The target is the core-binding (CB) domain of a putative integrase from Pseudomonas phage Pf1.

Target sequence: ETGRPLDDRLSDLVKVWYDLHGCTLKDGKQRLARCEALAKRLGNPLAFEFDSLAWARYRQRRLTEVKPETVNHEQRYLSAVFSELI

Starting minibinder sequence: SKKRRAKYSYGDRYIIKRILSDFYGISDKKIKAFINGDADLDELFAGKPDAFSFDNIASLYKRIGEEPLRRFFKALGVDMDEFEKVLKKIKSQ

Structure prediction before any mutation:
């Protein structure tokens, strides 16, 4: 456990989120599917690499496809995934 | 949410959490306090006077590699010029 590599990808964190929290929600499976799709659209990067620039580039691209309200939803889902780490 | 600050990207929070918890054994409570700005670096590493020793930094380097290690210390706000000197010494071995 101690000292293992920092090789989690966003999709791995989504699974952690689901196992710890999402599975208790009435819409948990729907949220899981949306979070998995989000991780895929982000290119499923290593979690440590996911910085503000990576999010900004995604938001700019995504706004050509969806309304701002949708991207705000996606950001809240991503925030929740990372919040389960702590 | 709450007091978590725009100062840290999601990747920064991941790096800080994983290393502080997994390598240094620091509690989630203390890690949250640091991320939120409610505790400083000295408080975070209280009781760990050798936290940034050459041996500890070299151990981290071997476990997680150069780029995550650099991001970790940058996120903590340490003297990056001093860190780079230590890293160069580690890599020369």
């Amino acid at each position: 456990e101690t000292g293992r590599p920092l090789d989690d990808r966003l999709s791995d964190l989504v699974k952690v989120w689901y196992d710890l929290h999402g599975c208790t929600l009435k819409d948990g499976k729907q949220r899981l599917a949306r979070c998995e799709a989000l991780a895929k659209r982000l290119g499923n990067p290593l979690a440590f690499e996911f910085d503000s620039l990576a999010w900004a580039r995604y938001r700019q691209r995504r706004l050509t496809e969806v309304k701002p309200e949708t991207v705000n939803h996606e950001q809240r889902y991503l925030s929740a995934v990372f919040s389960e780490l702590i | 949410s709450k007091k978590r600050r725009a100062k840290y990207s999601y990747g920064d929070r991941y790096i800080i959490k994983r290393i502080l918890s997994d390598f240094y054994g620091i509690s989630d409570k203390k890690i949250k306090a640091f991320i939120n700005g409610d505790a400083d670096l000295d408080e975070l590493f209280a009781g760990k006077p050798d936290a940034f020793s050459f041996d500890n930094i070299a151990s981290l380097y071997k476990r997680i590699g150069e780029e995550p290690l650099r991001r970790f210390f940058k996120a903590l706000g340490v003297d990056m010029d001093e860190f780079e000197k230590v890293l160069k010494k580690i890599k020369s071995q």

Every structure and binding outcome described here is a computational prediction, not a measurement.

## Design 1: G11W/Y14N

G11W/Y14N is predicted to weaken binding greatly. In the starting binder, Gly11 makes a backbone-to-backbone hydrogen bond with target Phe50. Binder Tyr14 lies against target Leu6, Leu13, Ala47, Phe48 and Leu85, and hydrogen-bonds to Asp8. With both replaced, the binder has no reliable placement, and the two effects cannot be separated.

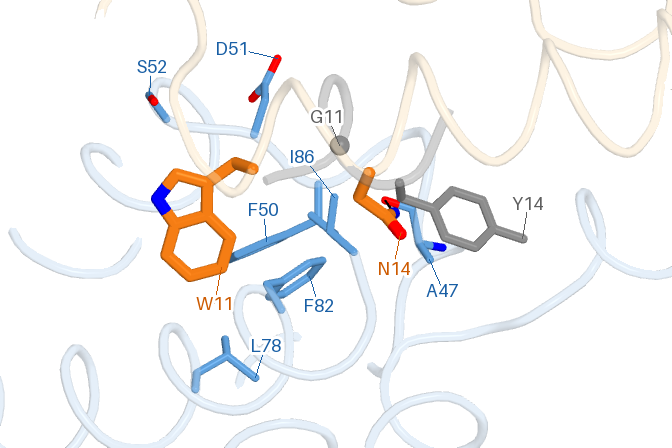
G11W/Y14N near target Ala47, Phe50 and Phe82, with old side chains in gray, new ones in orange and target residues in blue. In every panel, a dashed line is a polar contact in that particular model; a bond that most other predictions lack is treated as absent in the text.

## Design 2: Y14S/I64A

Y14S/I64A also sharply weakens predicted binding, leaving the complex uncertain. Serine keeps a hydroxyl but lacks the ring and reach of binder Tyr14, while alanine trims binder Ile64, which rests on target Leu6. Lost hydrophobic packing at either site could be responsible.

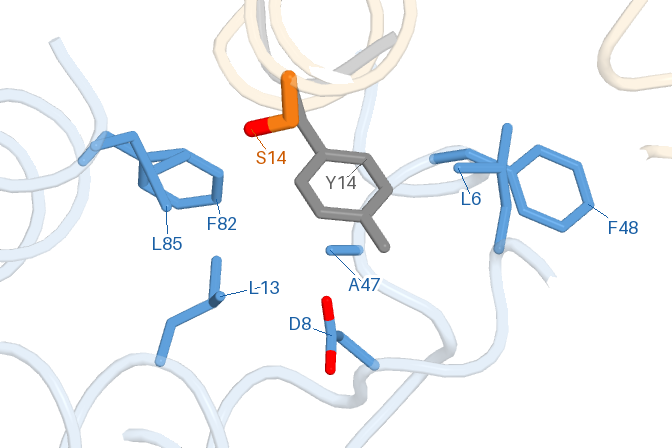
Y14S, overlaid on the earlier design's pose, among target Leu6, Asp8, Leu13 and Phe48.

## Design 3: G11Y

G11Y alone is predicted to weaken binding severely, and no dependable complex emerges. The backbone hydrogen bond from binder Gly11 to target Phe50 brings the chains close together, probably leaving no room for an aromatic ring. The same crowding would apply to the tryptophan in design 1. The starting sequence remains the best design so far.

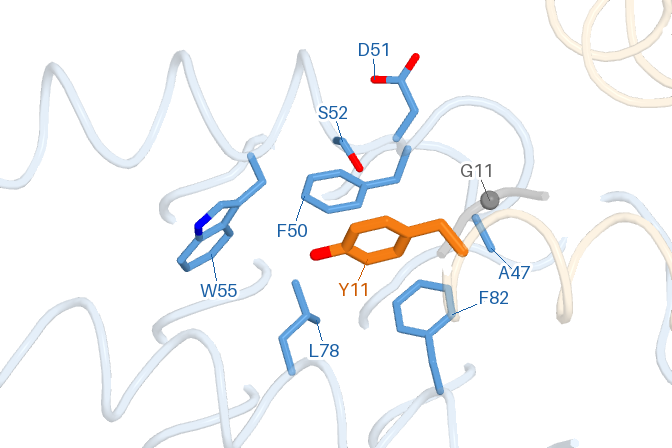
G11Y beside target Phe50, Asp51 and Trp55.

## Design 4: Y10F/I15V

Y10F/I15V is predicted to strengthen binding. Binder Phe10 keeps the tyrosine's contacts with target Phe50, Leu78, Ser79 and Phe82, a largely nonpolar patch that seems not to need the hydroxyl. Binder Val15 touches target Leu6 as well as Phe48, where isoleucine meets only Phe48.

Elsewhere, binder Tyr14, Glu67 and Pro68 gain contacts with target Phe82, Phe48 and Leu6, respectively. The smaller side chains may let the surfaces settle closer, although neither substitution can be credited alone. Both carry forward in the new best design so far.

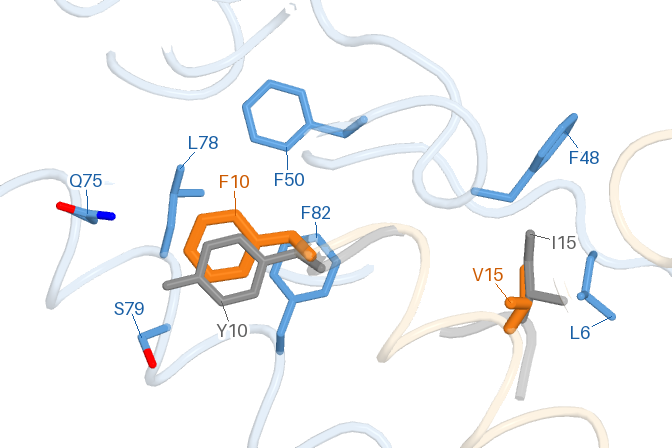
Y10F/I15V with target Leu6, Phe48, Phe50, Leu78 and Phe82.

## Design 5: R18A/R63T

Predicted binding weakens with R18A/R63T. Binder Ala18 still touches target Leu6 but gives up the arginine's salt bridge to Asp8 and hydrogen bond to the Arg4 backbone. Binder Thr63 rests against target Gly3 and Arg4, replacing hydrogen bonds to Thr2. These polar losses appear to outweigh both the removal of a like charge near target Arg4 and a new contact between binder Lys32 and target Ile86.

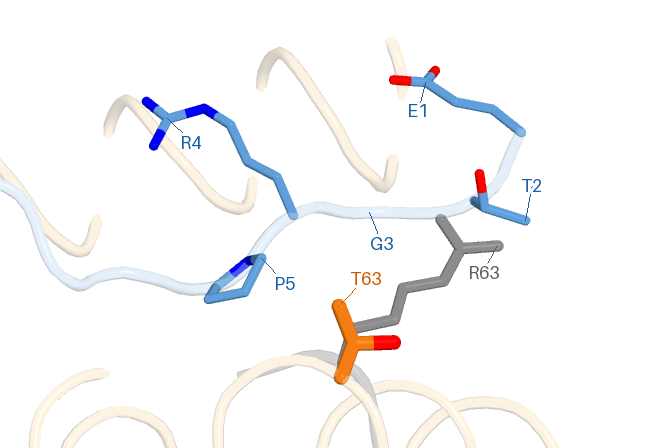
R63T near target Thr2, Gly3 and Arg4.

## Design 6: I64V

I64V leaves predicted binding about the same. The shorter valine still reaches target Leu6, though binder Pro68 no longer does. Binder Tyr14 and Arg18 gain hydrogen bonds to the backbones of target Asp8 and Pro5, respectively. These shifts may offset one another, and the substitution is not kept.

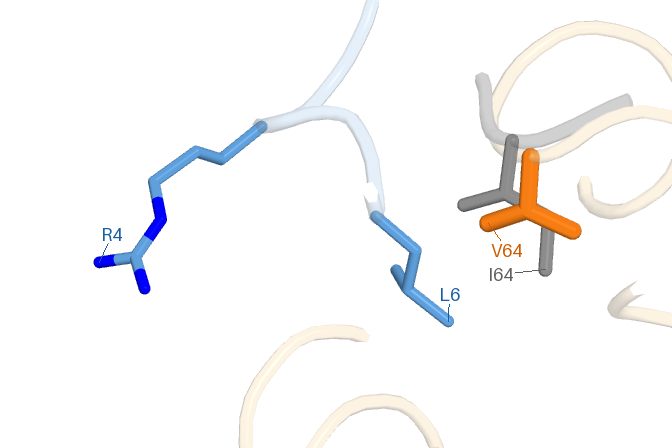
I64V next to target Arg4 and Leu6.

## Design 7: L20A/I64V

With L20A/I64V, computed binding is essentially unchanged. Binder position 20 makes no lasting target contact as leucine or alanine, and Val64 again preserves the contact with target Leu6. Binder Arg18 gains a hydrogen bond to the target Pro5 backbone, while binder Arg71 stops leaning on target Phe48. Neither substitution carries forward.

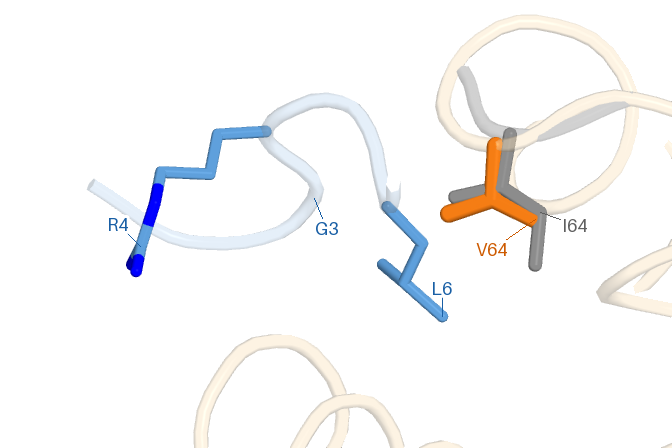
I64V with target Gly3, Arg4 and Leu6.

## Design 8: S21L/R71N

S21L/R71N is predicted to weaken binding. Binder Arg71 lies against target Phe48 and hydrogen-bonds to its backbone, whereas the shorter asparagine only grazes it. Binder Glu67 also ends up near target Glu49, a potentially repulsive pairing. Binder Leu21 replaces a serine without a persistent contact and merely brushes target Ile86. Losing the arginine is the likelier cause, though it is not tested separately.

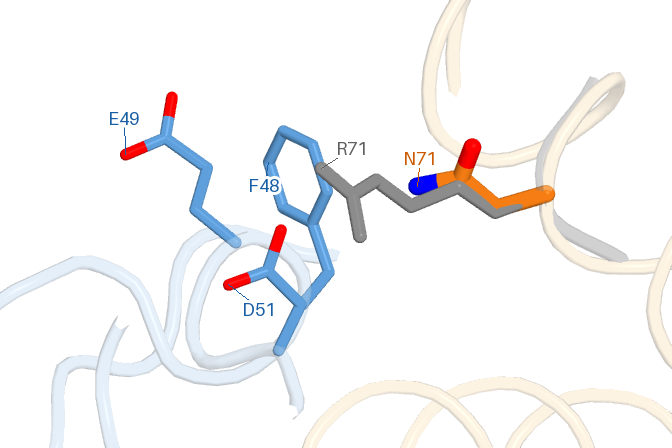
R71N near target Phe48, Glu49 and Asp51.

## Design 9: A46P

A46P is predicted to strengthen binding. This binder loop position has no sustained target contact before or after, so direct contacts do not explain the gain. Proline restricts the backbone and may steady the loop, subtly repositioning the helices. Binder Arg5 gains a hydrogen bond to target Ser79, and binder Arg18 gains one to the target Pro5 backbone, while binder Arg71 loses its packing against target Phe48. A46P joins Y10F/I15V in the best design so far.

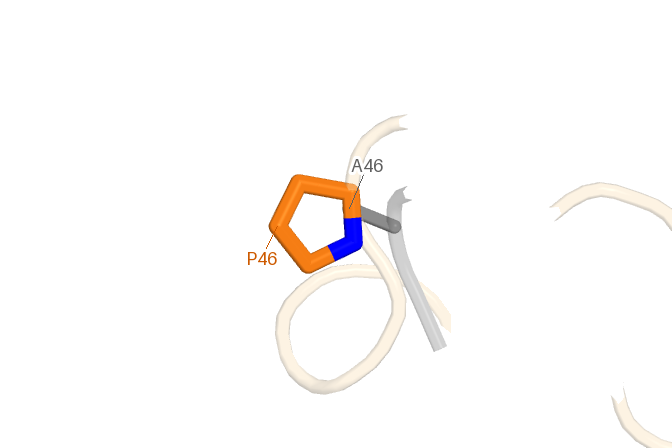
A46P, with no target residue close enough to be drawn.

## Design 10: K7N

K7N makes no appreciable difference to predicted binding and is not kept. Neither lysine nor asparagine at this position in the binder's first helix engages the target consistently, so the charge appears dispensable.

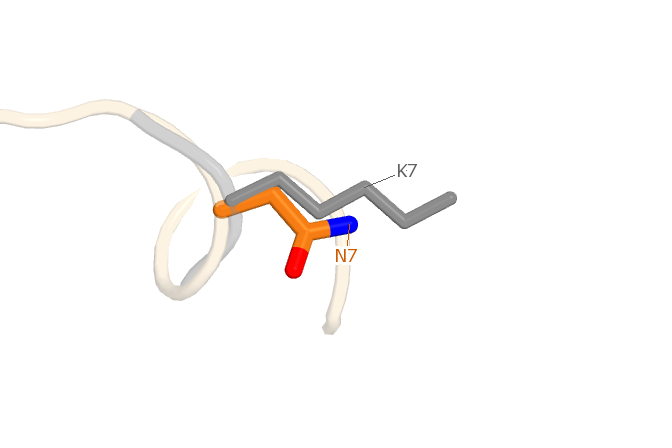
K7N, with no target residue near enough to show.

## Design 11: Y14G

Y14G is predicted to weaken binding drastically. In the best design so far, binder Tyr14 nestles among target Leu6, Leu13, Ala47, Phe48 and Phe82 and hydrogen-bonds to Asp8. Glycine removes the whole side chain and also favors helices poorly. This single substitution leaves the binder without a convincing placement, suggesting that Tyr14 is an anchor.

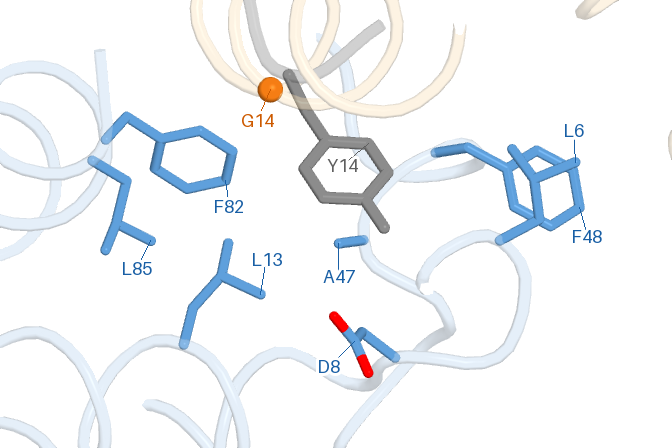
Y14G among target Leu6, Asp8, Leu13, Ala47, Phe48 and Phe82.

## Design 12: S59K/I64V

Modelled binding holds level with S59K/I64V. Both positions lie in the binder's fourth helix. Lys59, like the serine it replaces, finds no regular partner on the target, and Val64 maintains the contact with target Leu6. The pair is not carried forward.

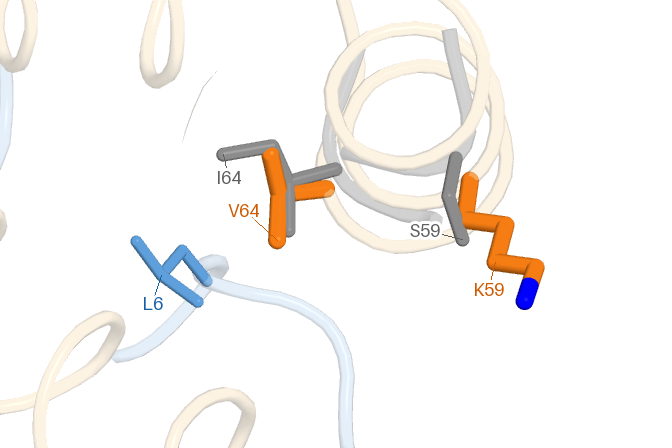
S59K/I64V with target Leu6.

## Design 13: D38N

D38N is predicted neither to strengthen nor to weaken binding noticeably. It removes a negative charge from a binder loop position that has no stable target contact in either form. The best design so far keeps its aspartate.

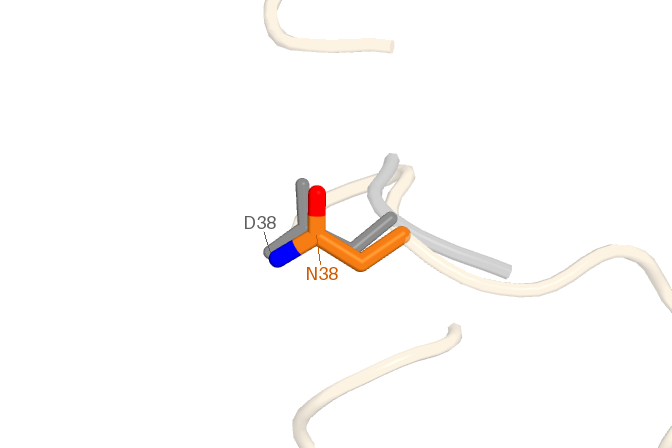
D38N, with no target residue within drawing distance.

## Design 14: I31A/R71E

I31A/R71E greatly weakens predicted binding. Binder Ile31 only skims target Ile86, while binder Arg71 hydrogen-bonds to the target Phe48 backbone. A glutamate side chain cannot donate that bond and may be repelled by target Glu49 and Asp51. Alanine could also loosen the binder's own packing around its third helix. The variant cannot be placed reliably, so both explanations remain tentative.

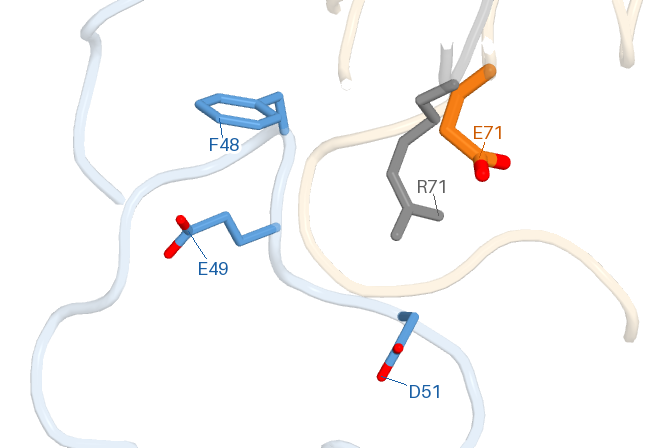
R71E, overlaid on the earlier design's pose, near target Phe48, Glu49 and Asp51.

## Design 15: R13W

R13W is expected to weaken binding. Arg13, in the binder's second helix, hydrogen-bonds to target Ser79. Tryptophan instead lies against target Phe82, and the bond from binder Arg5 to target Ser79 disappears as well. The added aromatic contact apparently fails to repay the lost polar ones.

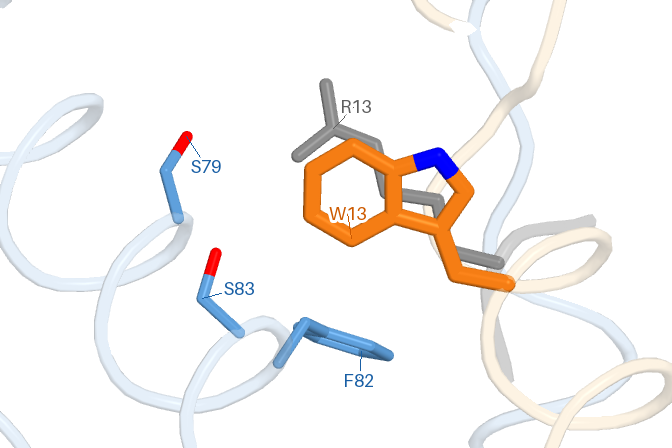
R13W beside target Ser79, Phe82 and Ser83.

## Design 16: K48Y

Predicted binding stays about where it is with K48Y. This binder loop residue forms no enduring target contact as lysine or tyrosine, so the new ring adds nothing evident to the interface. It is not retained.

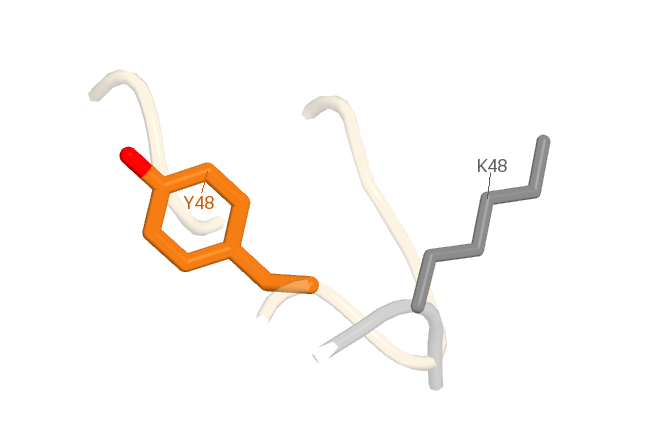
K48Y, with no target residue close enough to appear.

## Design 17: Y14N

On its own, Y14N is predicted to weaken binding greatly, with no trustworthy arrangement of the complex. Asparagine can form hydrogen bonds, but it is probably too short and polar to fill the space among target Leu6, Leu13, Phe48 and Phe82 while reaching Asp8. This agrees with the serine and glycine variants, which also lack the ring.

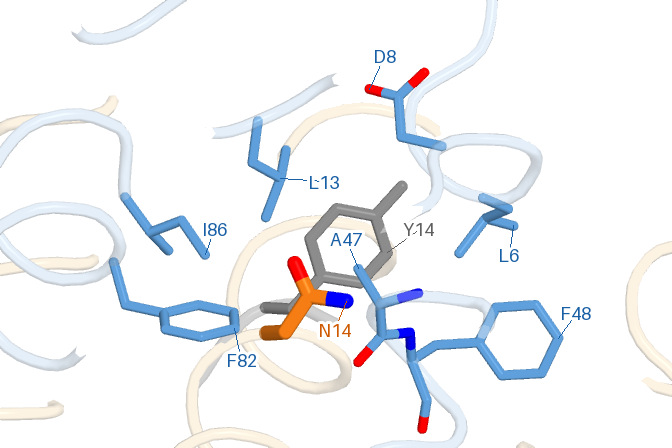
Y14N among target Leu6, Asp8, Leu13, Phe48 and Phe82.

## Design 18: I19L/P68G

I19L/P68G weakens computed binding by a wide margin. Binder Leu19 retains the isoleucine's contact with target Leu6, but binder Gly68 loses the proline's packing against target Leu6 and Phe48. Binder Val15 also parts from target Leu6, and binder Arg5 from target Ser79. The contacts point toward P68G, which may also loosen the fifth helix, but a contribution from I19L cannot be excluded.

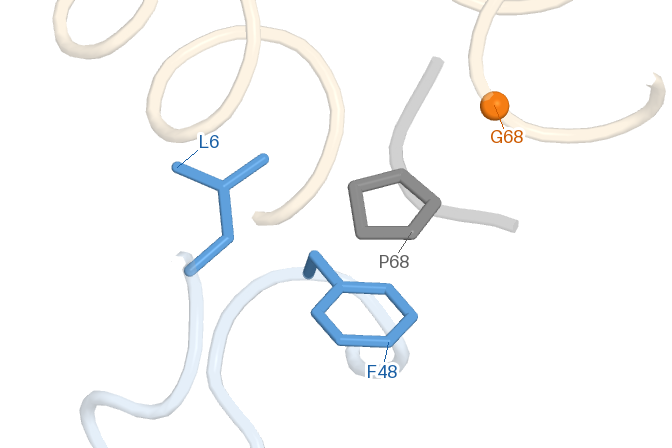
P68G next to target Leu6 and Phe48.

## Final design

The best design overall is design 9, carrying Y10F/I15V/A46P. It is predicted to bind far more strongly than the starting binder, and its interface is modelled with confidence.

Final sequence: SKKRRAKYSFGDRYVIKRILSDFYGISDKKIKAFINGDADLDELFPGKPDAFSFDNIASLYKRIGEEPLRRFFKALGVDMDEFEKVLKKIKSQ

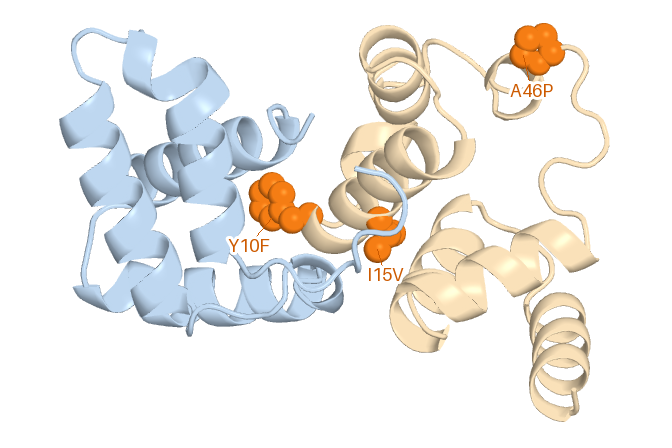
The whole final complex, with the target in pale blue, the binder in pale orange and the Y10F/I15V/A46P side chains as orange spheres.

## What this target wants from a binder

The predictions favor a helix fitted closely against the hydrophobic surface formed by target Leu6, Phe48, Phe50 and Phe82. On the binder, they favor tyrosine at position 14, combining broad packing with a hydrogen bond to target Asp8, and glycine at position 11, letting the backbone meet target Phe50. Binder Phe10 and Val15 are favored as a nonpolar pair. Binder Ile19, Ile64 and Pro68 complete the cover over target Leu6, and valine serves about equally well at position 64.

Around this core, the predictions favor long hydrogen-bond donors: binder Arg18 for target Asp8, binder Arg5 and Arg13 for target Ser79, and binder Arg71 for the target Phe48 backbone. Of these, only Arg13 is tested alone. Away from the interface, proline at binder position 46 helps, while the substitutions at 7, 20, 38, 48 and 59 make little difference.

The predictions argue against bulk at binder position 11, small side chains at 14 and tryptophan at 13. With less certainty, because the evidence comes from paired substitutions, they also disfavor removing binder Arg18, Arg63 or Pro68, or placing a short or acidic side chain at position 71.